User: My target is a DsrE family protein from Ferroplasma, with this sequence: MAEKMLIIIISGEKDKTKAMMGLTLAGHLNADTKVIFFGESEKLAASEDPEIGTLIKNLQDKNIIPIACSGYAEKNNIDAKLKEMKMEVRPISAVITDYVSKGYIPITF

The starting design is a 65-residue minibinder: SAEEEMRRRLEEAYRKAREKGMKSVIDNLDALRDVFEEAVREGGPYAGRKMRFLLEFLSRVEEKL

How does it sit on the target?

Model: All structures and outcomes here are computed predictions, not measurements. On binder helix 2, A31 rests on target T17, L32 on target M21, and V35 on target M21 and F109. On helix 3, Y46, R49, K50 and L54 cover the target strand from I105 to I107, and R52 forms a salt bridge with target E3. F53 meets target E3, M5 and L29, F57 lies against target M21, T24 and L25, and R60 hydrogen-bonds to target H28.

Residues are the binder's unless marked as the target's. Each mutant is compared with the parent sequence, meaning the best design so far.

User: True or false: D34K, E37R and Y46S together would favor binding.

Model: False; they are predicted to disfavor it, so the parent sequence stays. Y46 covers target I105 and P106, D34 grazes target K18, and E37 has no stable partner. The mutant cannot be placed reliably, but serine may sacrifice hydrophobic cover, and K34 may repel the target lysine.

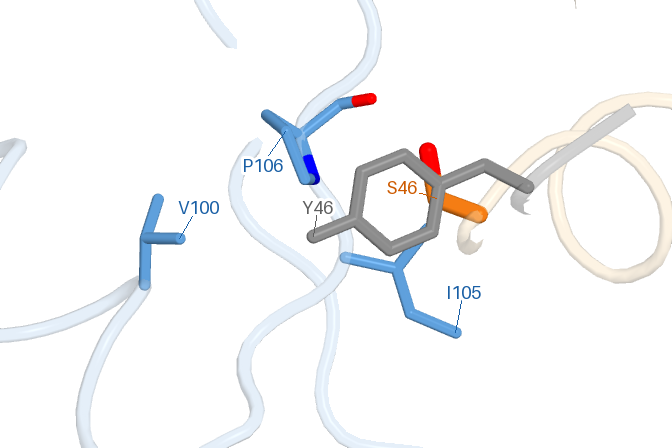
Y46S is overlaid on the parent pose, with the old side chain gray, the new one orange, and target V100, I105 and P106 blue. These views use one predicted model apiece and draw its polar contacts as dashes; the text goes by what most predictions agree on, which may be fewer bonds.

User: Suppose I introduce A31I, F53E and L54K. What happens to binding?

Model: Predicted binding decreases, and the mutations are dropped. No dependable pose emerges. F53 and L54 face a largely hydrophobic patch including target M5, L29 and I107, where charges are plausibly costly to bury, though a bulkier residue 31 beside target T17 could also matter.

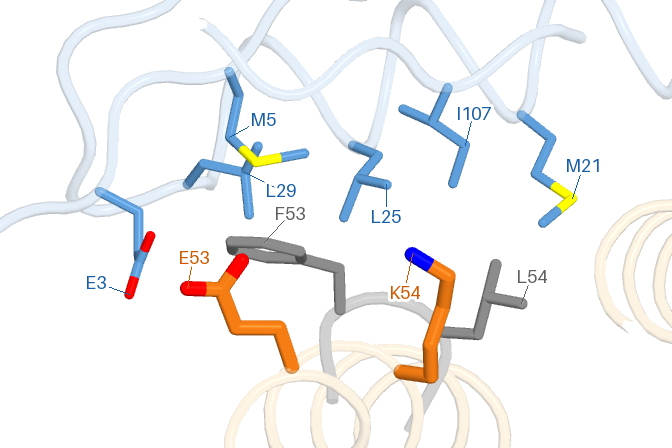
F53E and L54K are overlaid on the parent pose near target E3, M5, L29 and I107.

User: Does the F57D mutant retain less affinity than the parent sequence?

Model: No, it is predicted to hold more, and becomes the parent sequence. Aspartate keeps the contact with target L25 but gives up target M21 and T24. Meanwhile, N28 replaces V35 against target M21, L54 moves from target I107 to F109, and R60 reaches target L25. The gain may come from this repacking, since aspartate is no obvious match for a nonpolar surface.

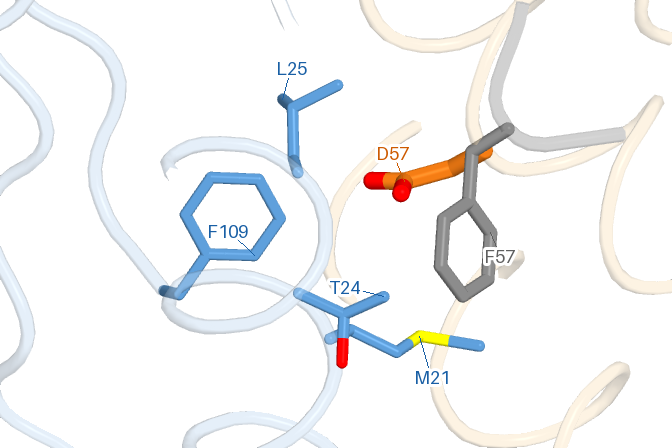
F57D is shown with target M21, T24, L25 and F109.

User: True or false: R60L would favor binding.

Model: False; modelled binding is essentially unaffected, so R60 stays. Arginine lies against target L25 and H28, while leucine reaches only the histidine. Any benefit of a nonpolar side chain may be offset by that lost contact.

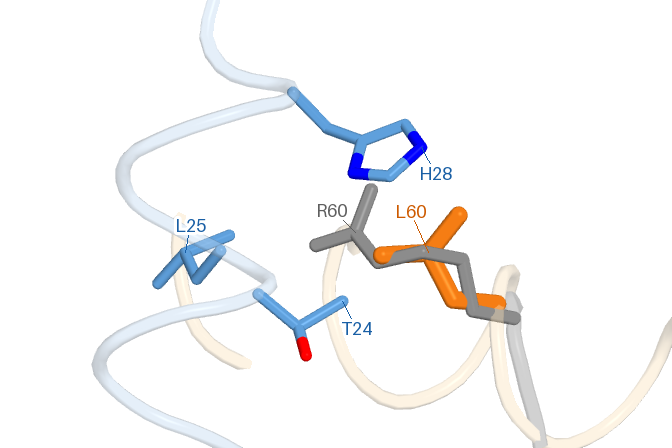
R60L is shown with target T24, L25 and H28.

User: What happens to binding if I introduce E56K?

Model: Predicted binding stays put, and E56 remains. Both side chains only brush target L25 and L29, and those leucines offer no charge to pair with, which may explain the indifference.

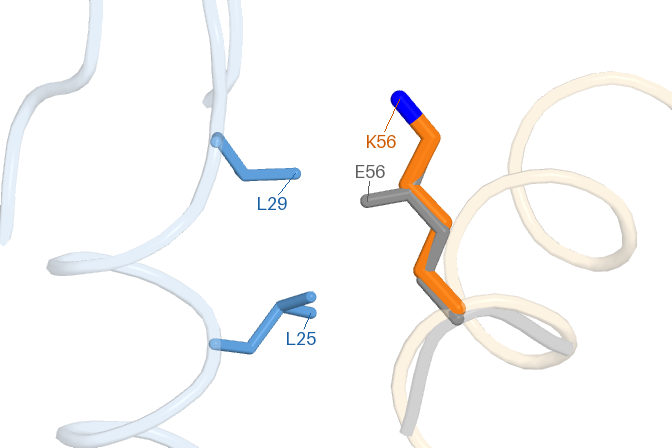
E56K is shown beside target L25 and L29.

User: Does a mutant with F53A, E56I and D57Y retain less affinity?

Model: No, its computed affinity is higher, and all three mutations carry forward. I56 settles on target L25, which glutamate only skimmed, and Y57 extends beyond target L25 to M21 and T24. A53 surrenders most of the phenylalanine's packing, while V35 regains target M21, L54 regains target I107, and R49 reaches target E3. Replacing two acids with larger nonpolar surfaces plausibly helps, but no single mutation can take the credit.

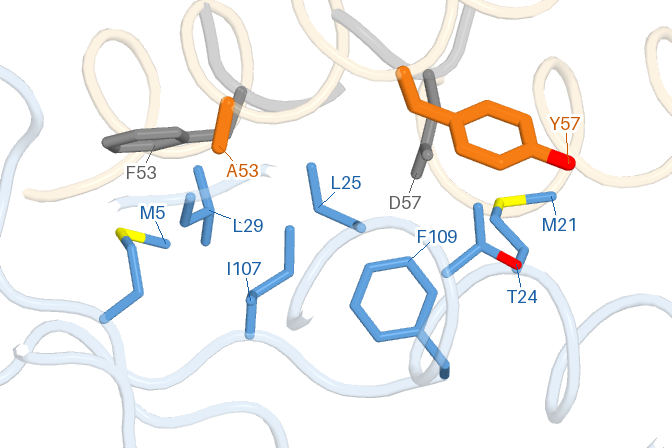
F53A and D57Y are shown with target residues including M5, M21, T24, L25 and L29.

User: True or false: V35A would favor binding.

Model: False; it is expected to weaken binding, so V35 stays. Valine nestles among target K18, M21 and F109, whereas alanine hardly reaches the methionine. D34 also loses its salt bridge to target K18. Alanine seems too small to fill this site.

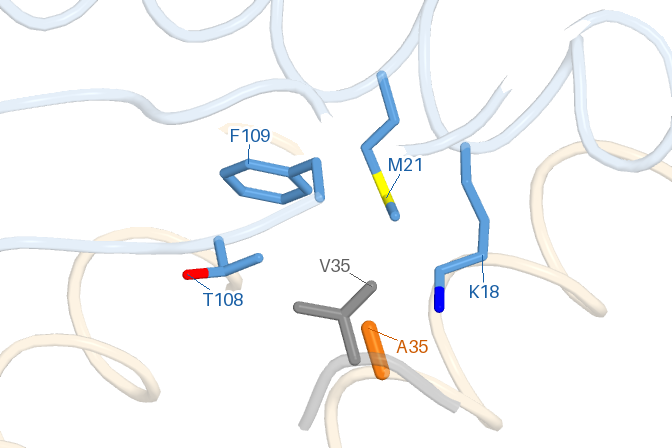
V35A is shown with target K18, M21, T108 and F109.

User: Suppose I introduce R60L into the current parent sequence. What happens?

Model: Predicted binding increases greatly, and L60 is kept. Leucine stays against target H28 without arginine's hydrogen bond, and Y57 loses contact with target L25. This time R60 has no contact with target L25 to forfeit, so the benefit of nonpolar packing on the histidine ring may show through. The contacts do not explain the size of the gain, but a mutation's effect evidently depends on its neighbors.

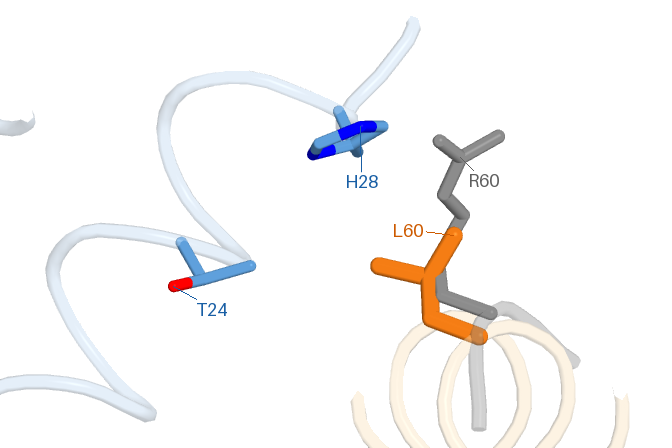
R60L is shown with target T24 and H28.

User: Does the A39V mutant retain less affinity?

Model: No, it is predicted to hold more, and V39 joins the parent sequence. Alanine makes no lasting contact, while valine just reaches target I107. K50 gains a hydrogen bond to the backbone of target P106 as Y46 leaves that proline. A little extra bulk may help this region seat.

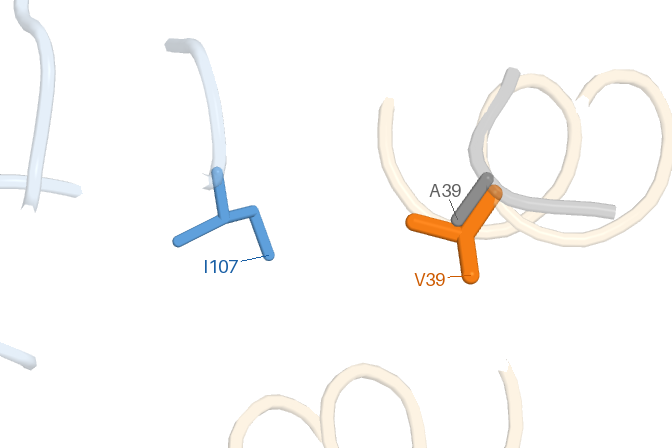
A39V is shown beside target I107.

User: True or false: Y57W would favor binding.

Model: False; predicted binding falls sharply, and Y57 stays. Both rings lie on target M21 and T24, so the contacts do not account for the drop. The larger indole may simply fit poorly.

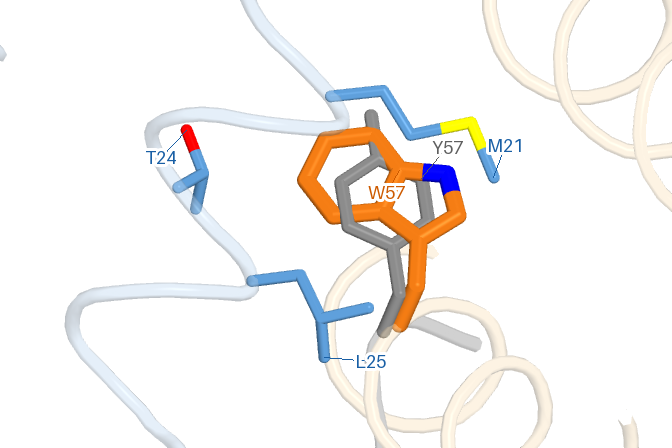
Y57W is shown with target M21, T24 and L25.

User: What happens to binding with V35N?

Model: Modelled binding stays about level, so valine remains. Asparagine preserves the packing against target M21 and F109 and adds a hydrogen bond to the backbone of target T108. That bond may just repay the cost of taking an amide out of water.

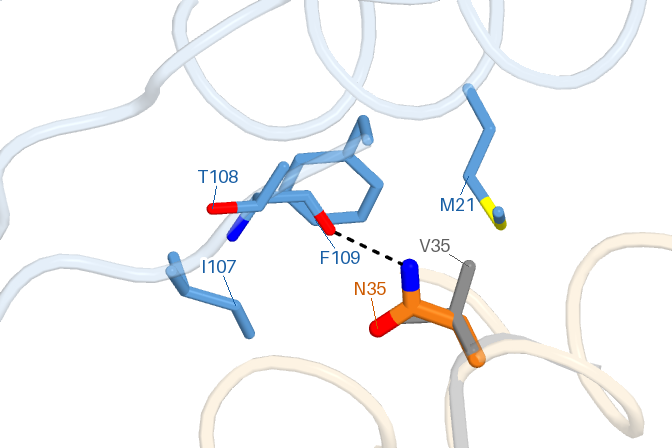
V35N is shown with target M21, I107, T108 and F109.

User: Does a mutant with V35I, I56S and Y57F retain less affinity?

Model: Yes, it is predicted to retain less, and is set aside. I35 adds target K18 to valine's contacts and F57 adds target L25 to tyrosine's, but S56 scarcely reaches that leucine, which I56 covers. Losing the isoleucine's packing or the tyrosine's hydroxyl could outweigh the additions, although the effects cannot be separated.

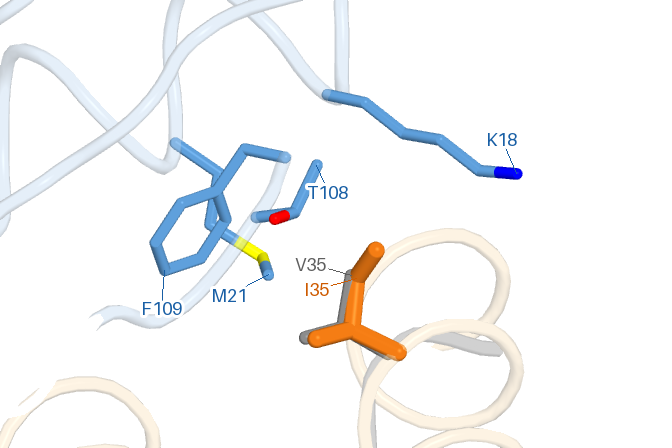
V35I is shown with target K18, M21, T108 and F109.

User: True or false: V35Y, K50W and L60Q together would favor binding.

Model: False; they strongly disfavor predicted binding, and none is kept. The mutant has no trustworthy pose. Large rings might crowd V35's site at target M21 and F109 and K50's site along the target strand, while glutamine would make the contact with target H28 more polar.

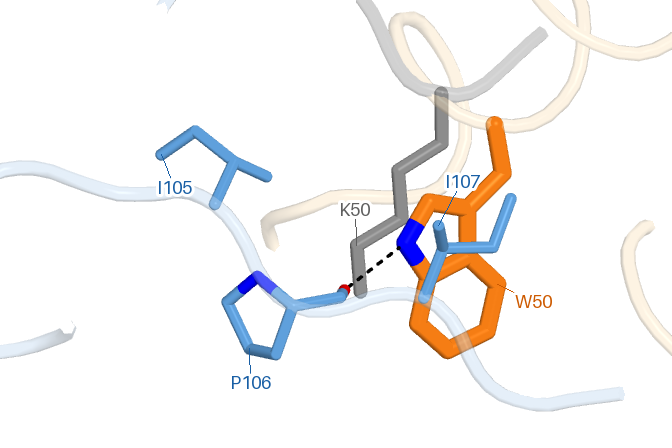
K50W is shown with target I105, P106 and I107.

User: Suppose I introduce K50V, L54Y and Y57I. What happens?

Model: Computed binding decreases steeply, so the parent sequence stands. V50 keeps target I107 but loses target I105 and the backbone hydrogen bond. Y54 keeps leucine's partners, and I57 trades target T24 for L25 and F109. V35 comes away from target M21 and F109, and the salt bridge to target E3 passes from R49 to R52. The changed shapes together appear to disturb the central packing.

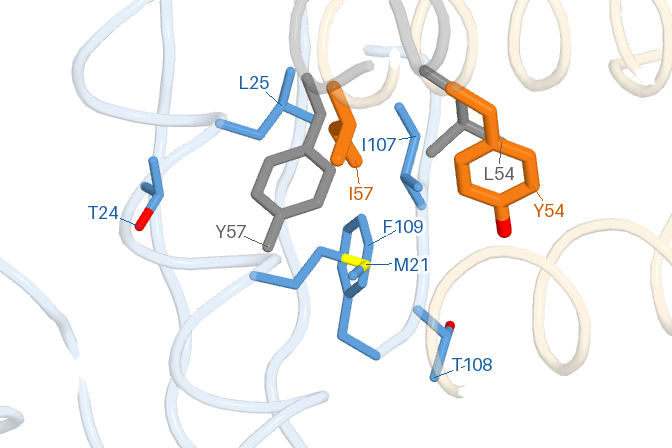
Y57I and L54Y are shown with target residues including M21, T24, L25, I107 and F109.

User: Does L54Y alone retain less affinity?

Model: Yes, its predicted affinity is lower, and L54 stays. Tyrosine still meets target I107 and F109, but V35 loses target F109, and K50 loses target I105 and its bond to target P106. New contacts from Y46 to target P106 and Y57 to target L25 apparently do not compensate. The bigger ring probably displaces its neighbors.

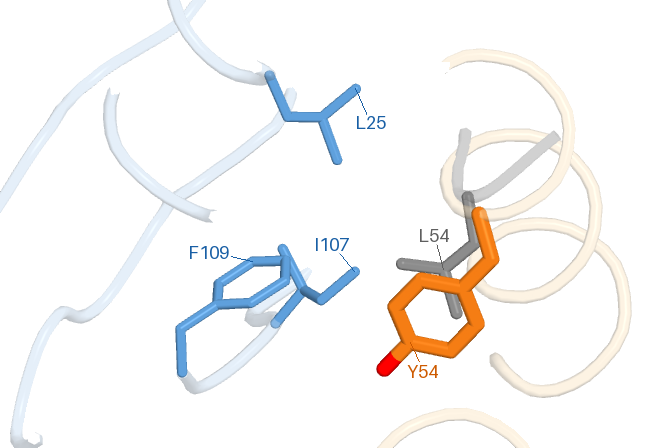
L54Y is shown with target L25, I107 and F109.

User: True or false: Y46R would favor binding.

Model: False; expected binding is about the same, and Y46 remains. Either residue leans on target I105, although K50 loses target I107 in the mutant. Arginine's aliphatic stem can probably stand in for the ring.

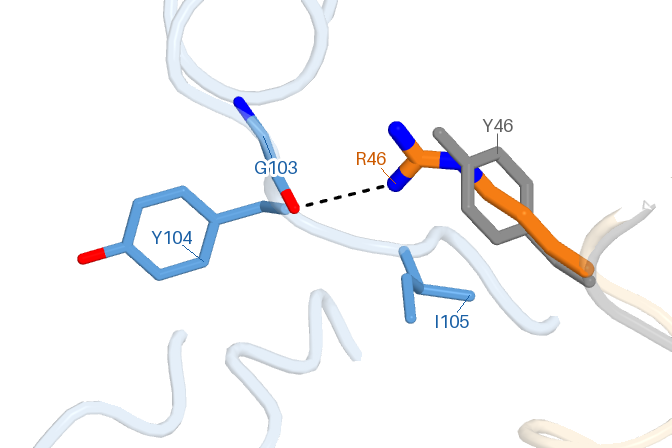
Y46R is shown with target G103, Y104 and I105.

User: What happens to binding if I introduce R49N?

Model: Predicted binding holds steady, so R49 stays. Asparagine still contacts target E3 and I105, with a hydrogen bond to the glutamate replacing the salt bridge. A neutral polar partner seems sufficient here.

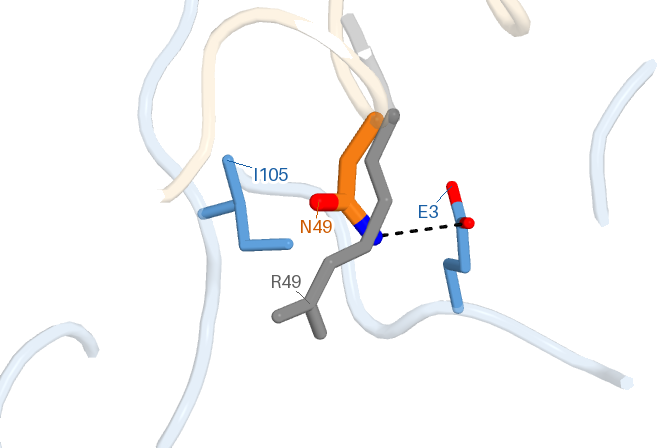
R49N is shown with target E3 and I105.

User: Does the V39W mutant retain less affinity?

Model: Yes, far less by prediction, and V39 stays. Tryptophan presses against target I107 and F109, where valine only grazes the isoleucine. However, V35 loses target F109 and D34 loses its salt bridge to target K18, suggesting that the ring wedges helix 2 out of place.

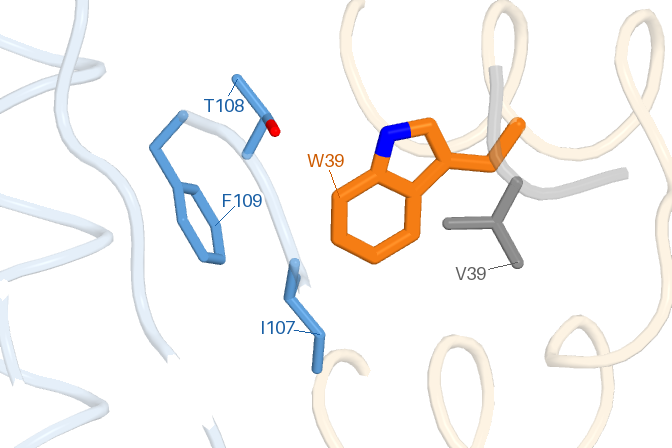
V39W is shown with target I107, T108 and F109.

User: Which design is best overall?

Model: The one carrying A39V, F53A, E56I, F57Y and R60L relative to the start. It is predicted to bind far better than the starting design, with a confidently modelled interface.

Its sequence is: SAEEEMRRRLEEAYRKAREKGMKSVIDNLDALRDVFEEVVREGGPYAGRKMRALLIYLSLVEEKL

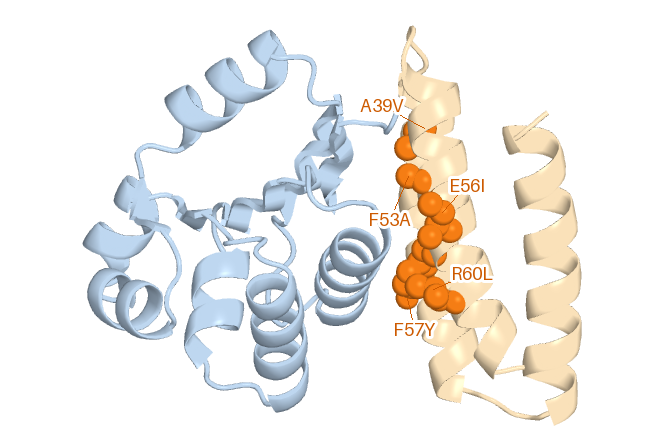
The final complex is shown with the target pale blue, the binder pale orange, and side chains that differ from the start as orange spheres.

User: What does this target want from a binder?

Model: The predictions favor closely fitted, mostly nonpolar side chains. Against the target helix, that means I56 on target L25, Y57 on target M21 and T24, and L60 on target H28, with A31 and L32 covering target T17 and M21. The support for A53, I56 and Y57 comes as a set, and L60 helps only once that set is present.

In the center, they favor medium-sized residues: valine or asparagine at 35 against target M21 and F109, leucine at 54 against target I107 and F109, and valine at 39. Polar links surround these, from D34 to target K18, R49 to target E3, and K50 to the backbone of target P106. Arginine is tolerated at 46 and asparagine at 49.

They disfavor shrinking 35 to alanine, enlarging 54 to tyrosine and, especially, placing tryptophan at 39 or 57. Charges at 53 and 54 also look risky, though that evidence comes from a combined mutant. Extra bulk seems worthwhile only where it leaves the surrounding interface well seated.